Mutating a minibinder against an Acetobacteraceae thioesterase

The target is a putative tol-pal system-associated acyl-CoA thioesterase from Acetobacteraceae.

Target sequence: MSWPHRWPLRVYFEDTDAGGIAYHASYLRWAERGRTESLRAINLPHQVMIERHNSMLVVRRIEVEYVAPARLDDSLLVETAVRRFGGASVELAQDVRDEAGGVKARLRVGLVCVRAGDMRPVPVPGPWREAFRLAQAAGG

Starting minibinder: QRLKLTIYFFYPYLDDDDLDDDEIAALALAKNNDDVFPKDDLDDAIDAAMKNDGVVAFDFEKGGIDAFVIVVVEPDPDADQ

Predicted structure:
Amino acid sequence: MSWPHRWPLRVYFEDTDAGGIAYHASYLRWAERGRTESLRAINLPHQVMIERHNSMLVVRRIEVEYVAPARLDDSLLVETAVRRFGGASVELAQDVRDEAGGVKARLRVGLVCVRAGDMRPVPVPGPWREAFRLAQAAGG
Amino acid sequence: QRLKLTIYFFYPYLDDDDLDDDEIAALALAKNNDDVFPKDDLDDAIDAAMKNDGVVAFDFEKGGIDAFVIVVVEPDPDADQ
């Protein structure tokens, strides 16, 4: 697996309004799947963090720039990159693009690592921290 | 005019002293908005913010996790950059 991670998807009826244009909210769901798949691809799925480290990543902030509409039957890629991270925080950049590279939306996602039982901030566990370090270095 | 959507999730166990200026401004906007009420559906909140007011706030629960959510829509200052 290499960074940025690319997750392919097809735009379905459930993603679109009566005119075949993707709902604004659809991009958030696609981005979440892209984040999830990027971690699964390196054997660090969400459930392992919860079960073995009593921790989880929660979304604190999402910013979305809507550049061009995605349409029914489009083939898209969600690209996921690590911009920066701190002790408990991670900032991701995600682009939703068509197969020709045209941008549909640009996202910035702020995540915080929290203890699963009480939602208090805790350090990102070592395996995820190392993965984020490698991901950020690959973009640089 | 391209639009920028920002969604803030405020969790009860996170310290308010760690909020940045944008988060503080969003909370102030939400307190002054007559449309702050439970909607329970992020999709509907996004749609409402895109169509009507530019700011929607609501209480959100998912998987036993409670958050106060603010959706802000504004013109994208970086459009065409």

All structures and outcomes described here were predicted by a model, and none was measured in an experiment.

Round 1 made the mutation D43→E in the binder's second helix, and it was predicted to strengthen binding. Both side chains lay against target A25 and formed a salt bridge with target R29. Glutamate's extra carbon may have let the same charge reach the arginine more comfortably. This design became the running best.

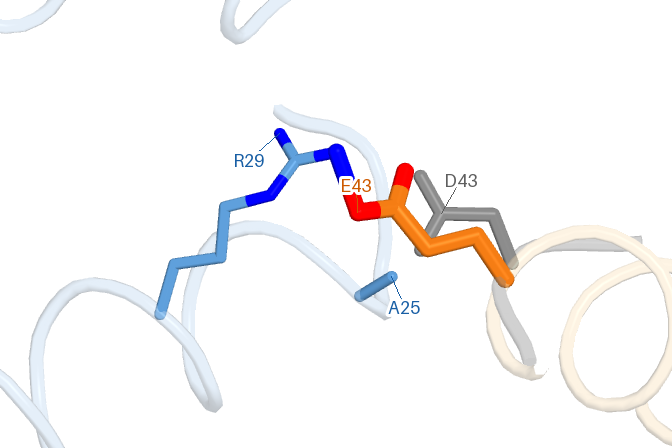
D43→E beside target A25 and R29, with the old side chain in gray, the new one in orange and target residues in blue. Only one of the repeated predictions is pictured each time, with dashes for its possible hydrogen bonds; only those that persist from model to model count as bonds in the text.

Round 2 combined F9→K, Y11→L and E23→F, and the design ranked far lower. In the binder's first strand, K9 kept the backbone hydrogen bond to target R60 but gave up phenylalanine's packing against V59 and I62. In the following loop, L11 touched only target V58, whereas tyrosine had also covered V59 and M119 and hydrogen-bonded to the V59 backbone. In the first helix, F23 could not replace glutamate's salt bridge to target R60. Any of these losses could have mattered, and all three mutations were discarded.

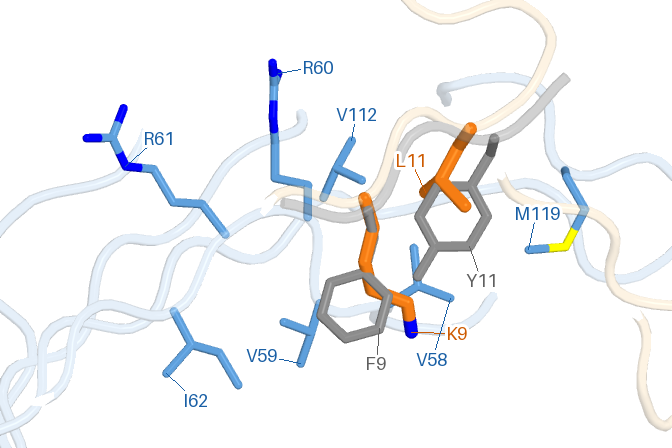
F9→K and Y11→L with target V58, V59, R60, R61, I62, V112 and M119.

Round 3 paired L3→M with I46→V, leaving predicted binding about the same. In the first strand, M3 only grazed the target and lacked leucine's backbone hydrogen bond to Y66. In the second helix, V46 reached target H24 as well as A25, and binder I7 gained packing against target L28 and I62. Gains and losses may have offset each other. Neither mutation was kept.

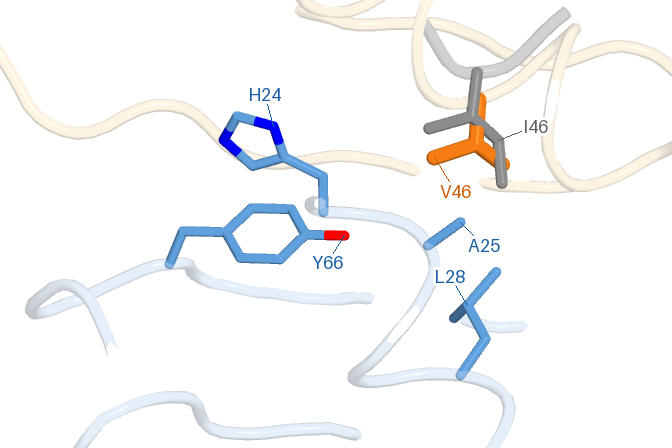
I46→V with target H24, A25, L28 and Y66.

Round 4 tried L3→M alone, and the ranking again held about level. This time the backbone hydrogen bond to target Y66 survived. Such a bond uses no side-chain atoms, which may be why either residue served. The running best stayed as it was.

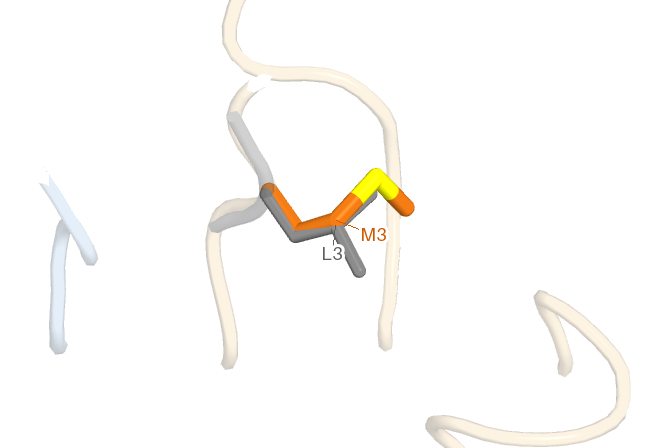
L3→M, with no target residue near enough to be drawn.

In round 5, F9→Y made little difference to predicted binding. Tyrosine retained the packing on target V59 and R60 and the backbone bond to R60, although contact with I62 lapsed, as did binder L14's contact with target P121. Preserving the aromatic ring seemed sufficient, with no benefit from the hydroxyl. F9 stayed.

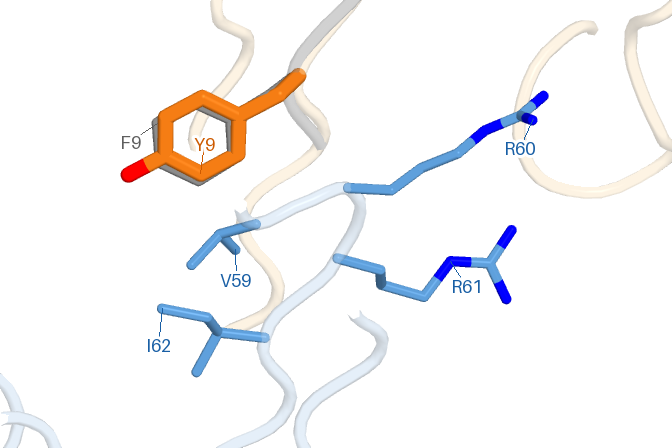
F9→Y with target V59, R60, R61 and I62.

Round 6 brought together L3→M, Y13→F and L14→M, giving a design more likely to bind, by the model. In the loop after the first strand, Y13 had rested on target M119, while F13 packed against V114 and P121, a nonpolar patch that plausibly suited a ring without a hydroxyl. Position 14 switched from target P121 to R60, and the backbone of binder D18 gained a hydrogen bond to R60. Since L3→M alone had been neutral, the loop pair probably supplied the gain, though their shares could not be separated. All three entered the running best.

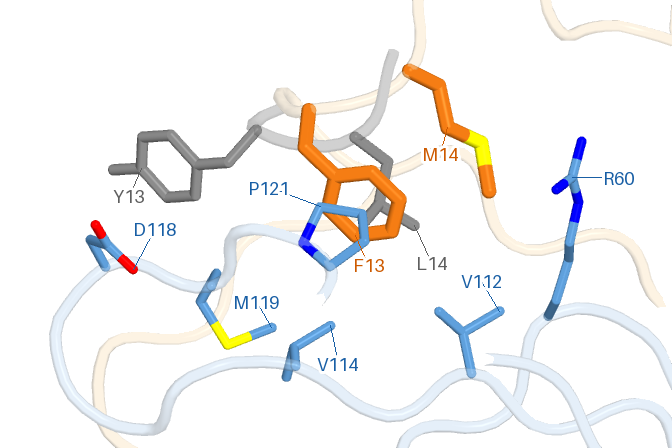
Y13→F and L14→M with target R60, V112, V114, D118, M119 and P121.

Round 7 tested I46→V by itself, and the design ranked about the same. As before, valine added target H24 to its contact with A25, and binder I7 picked up target L28 and I62. These extra contacts brought no predicted advantage, so I46 remained.

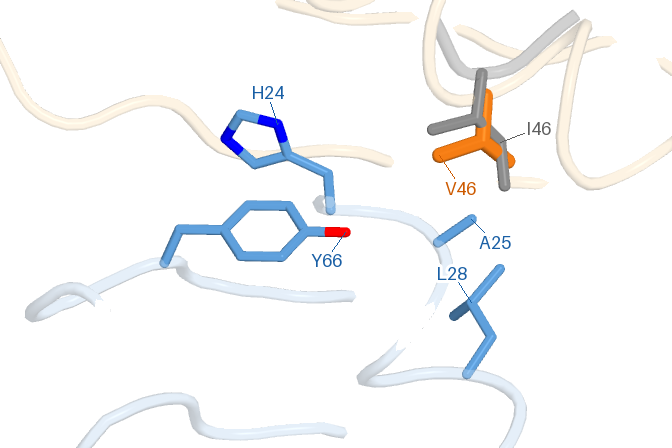
I46→V with target H24, A25, L28 and Y66.

Round 8 introduced D40→N in a loop and D44→S in the second helix, which together were predicted to improve binding. Neither position touched the target steadily before or after, so contacts did not explain the result. Removing two negative charges from an acidic stretch may have eased repulsion within the binder. Both were carried forward.

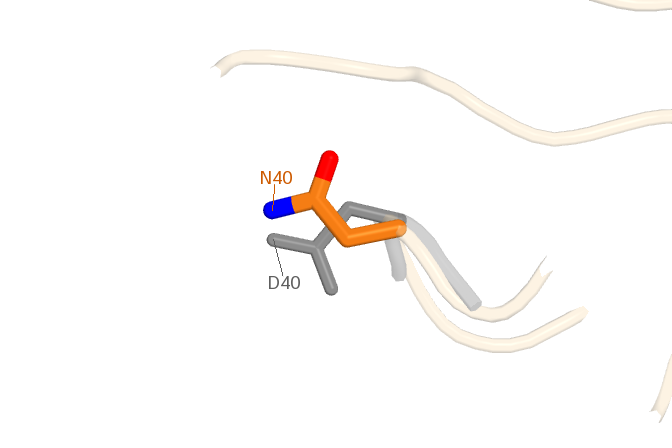
D40→N, with no target residue near enough to be drawn.

With I7→W and M14→T in round 9, the design fell far down the ranking. The first-strand tryptophan kept the backbone bond to target I62 and added packing against H24, A25 and L28. However, binder L5 lost its packing on target V64, Y11 on M119 and F13 on V114, suggesting that the bulky ring had shifted the fit. The short T14 also lost methionine's contact with target R60, so tryptophan could not be blamed alone. Both were dropped.

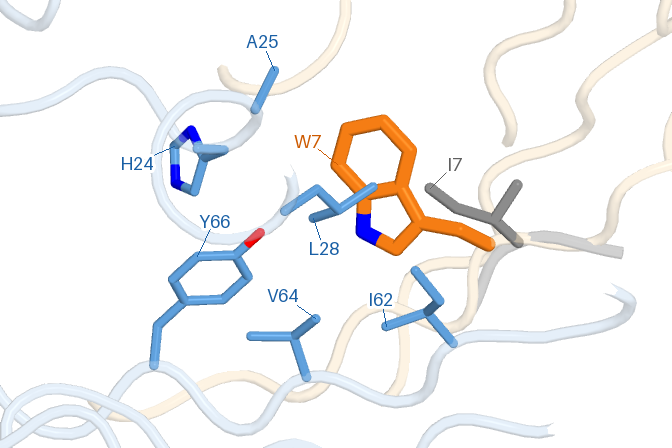
I7→W with target H24, A25, L28, I62, V64 and Y66.

Round 10, comprising R2→I, Y11→K and D22→S, was predicted to weaken binding. Near the binder's N terminus, position 2 exchanged target V67 for E65. K11 preserved the hydrogen bond to the target V59 backbone but none of tyrosine's packing, and S22 in the first helix gave up a salt bridge to target R61. Lost nonpolar cover and lost charge pairing were both plausible causes. None was adopted.

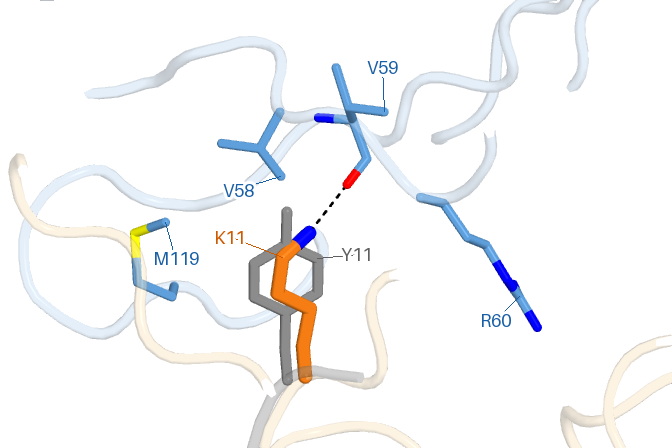
Y11→K with target V58, V59, R60 and M119.

Round 11 made two loop mutations, D41→P and G63→E, and by the model the design was much less likely to bind. Neither site had steady target contacts in either form, but binder F9 lost target I62 and binder D76 lost target E65. Introducing proline and removing glycine both restrict backbone geometry, so the effect may have passed through the binder's fold. The pair was rejected.

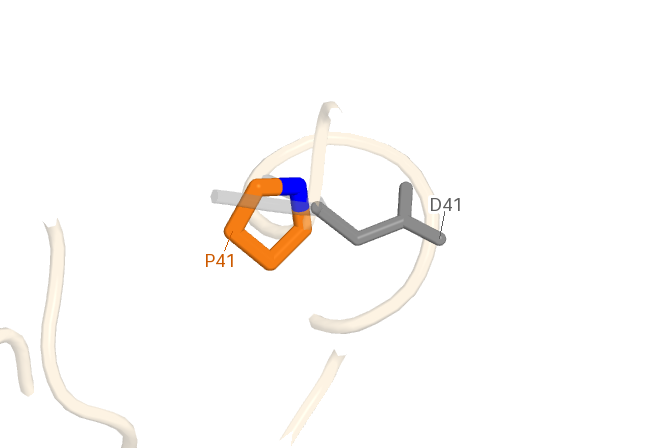
D41→P, with no target residue near enough to be drawn.

Round 12 combined G63→E with I65→L and ranked roughly level with the running best. E63 again made no steady contact. In the third strand, L65 added target V58 to isoleucine's contact with M119, while binder Y11 lost M119. The tolerance of E63 here cast suspicion on proline in the previous round, without proving it responsible. Neither mutation was retained.

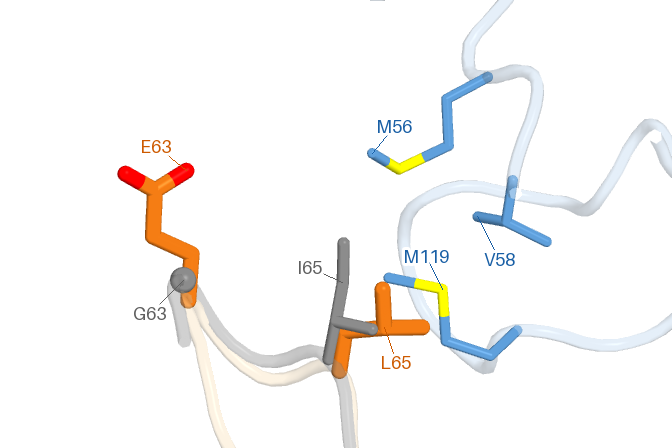
I65→L and G63→E with target M56, V58 and M119.

Round 13's mutations, F13→L and L42→S, were predicted to impair binding. F13 had spanned target V114, M119 and P121, but leucine reached only M119, and binder M14 moved from target R60 to P121. L42, in the second helix, had only brushed target L28, and serine made no steady contact. Reduced cover of the nonpolar patch was a likely cause, though serine might also have loosened the binder's own packing. The running best was unchanged.

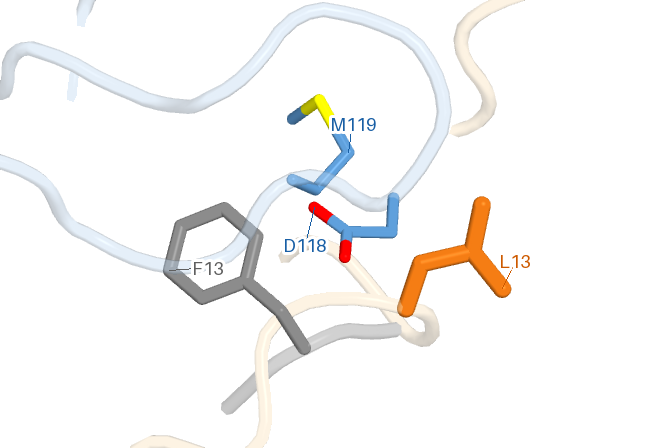
F13→L with target D118 and M119, with the old binder laid onto the new pose.

In round 14, the loop mutations D20→T and D34→E had little effect on predicted binding. T20 lost aspartate's salt bridge to target R61, and position 34 stayed out of contact. That bridge appeared dispensable, perhaps because binder D22 could also pair with R61. Both aspartates stayed.

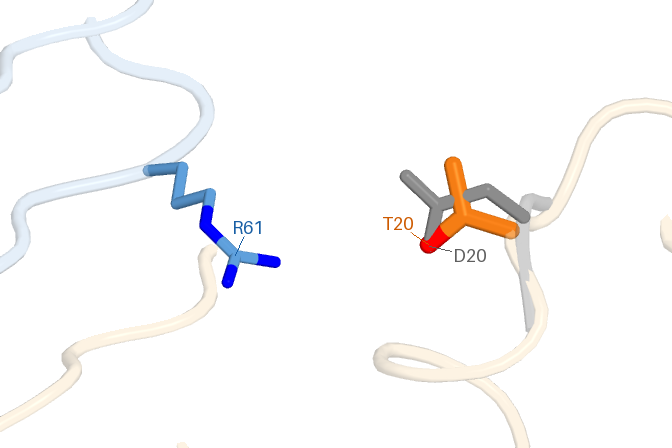
D20→T with target R61.

Round 15 placed N32→R in the first helix, and the ranking barely moved. Neither residue contacted the target steadily, consistent with a tolerant position outside the interface. It was not kept.

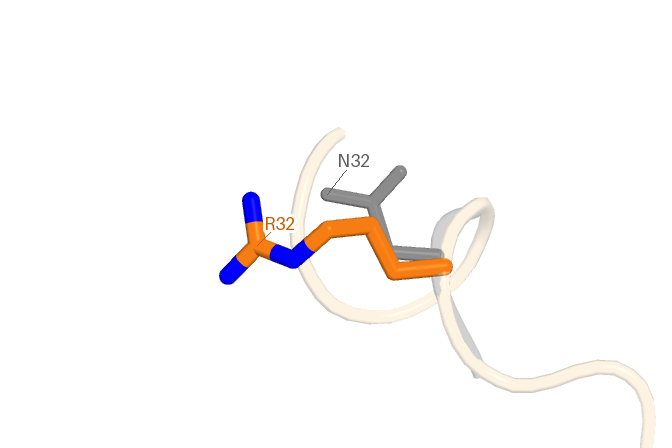
N32→R, with no target residue near enough to be drawn.

Round 16 made E23→L, also in the first helix, and this was predicted to weaken binding greatly. Leucine lost the salt bridge to target R60 and formed no steady contact in its place, while binder Y11 slipped off target M119. As a single mutation, it gave good grounds to infer that the acid mattered, and suggested that E23→F had contributed in round 2. E23 was retained.

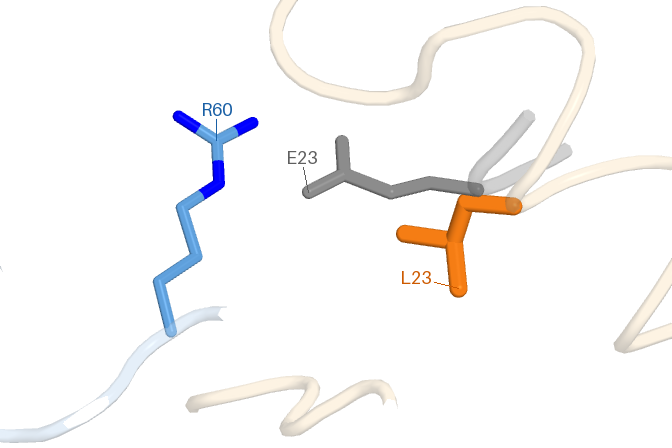
E23→L with target R60.

The best design overall was the one from round 8, carrying L3→M, Y13→F, L14→M, D40→N, D43→E and D44→S. It ranked far higher than the start, and its predicted interface was confident.

Final minibinder: QRMKLTIYFFYPFMDDDDLDDDEIAALALAKNNDDVFPKNDLESAIDAAMKNDGVVAFDFEKGGIDAFVIVVVEPDPDADQ

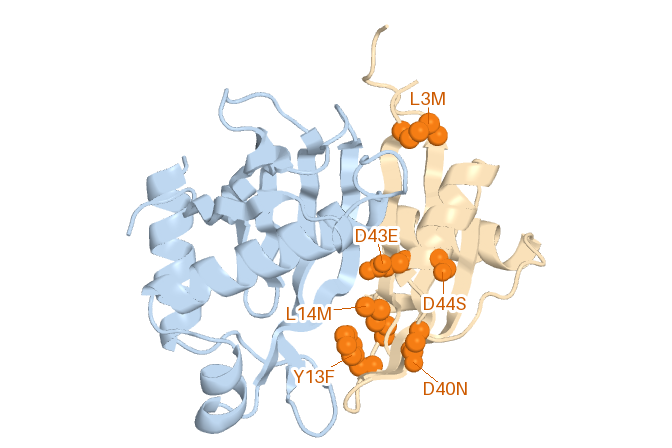
The whole final complex, with the target in pale blue, the binder in pale orange and side chains that differ from the start as orange spheres.

The predictions favored a binder strand paired with the target's strand, through backbone hydrogen bonds from binder positions 3, 5, 7 and 9 to target Y66, V64, I62 and R60. They favored aromatic rings at binder positions 9, 11 and 13, covering target V58, V59, I62, V114, M119 and P121, although the losing substitutions there always came with other mutations. The clearest single-mutation evidence supported glutamate at binder position 23, facing target R60, and at 43, facing target R29. Branched nonpolar residues sufficed at binder positions 46 and 65, and the neutral pair N40 and S44 was preferred to two aspartates.

The change most clearly disfavored was a nonpolar residue at binder position 23. With less certainty, the predictions argued against tryptophan at 7, threonine at 14, proline at 41, and losing the aromatic rings or the acid at 22. Additional contacts alone did not reliably improve predicted binding.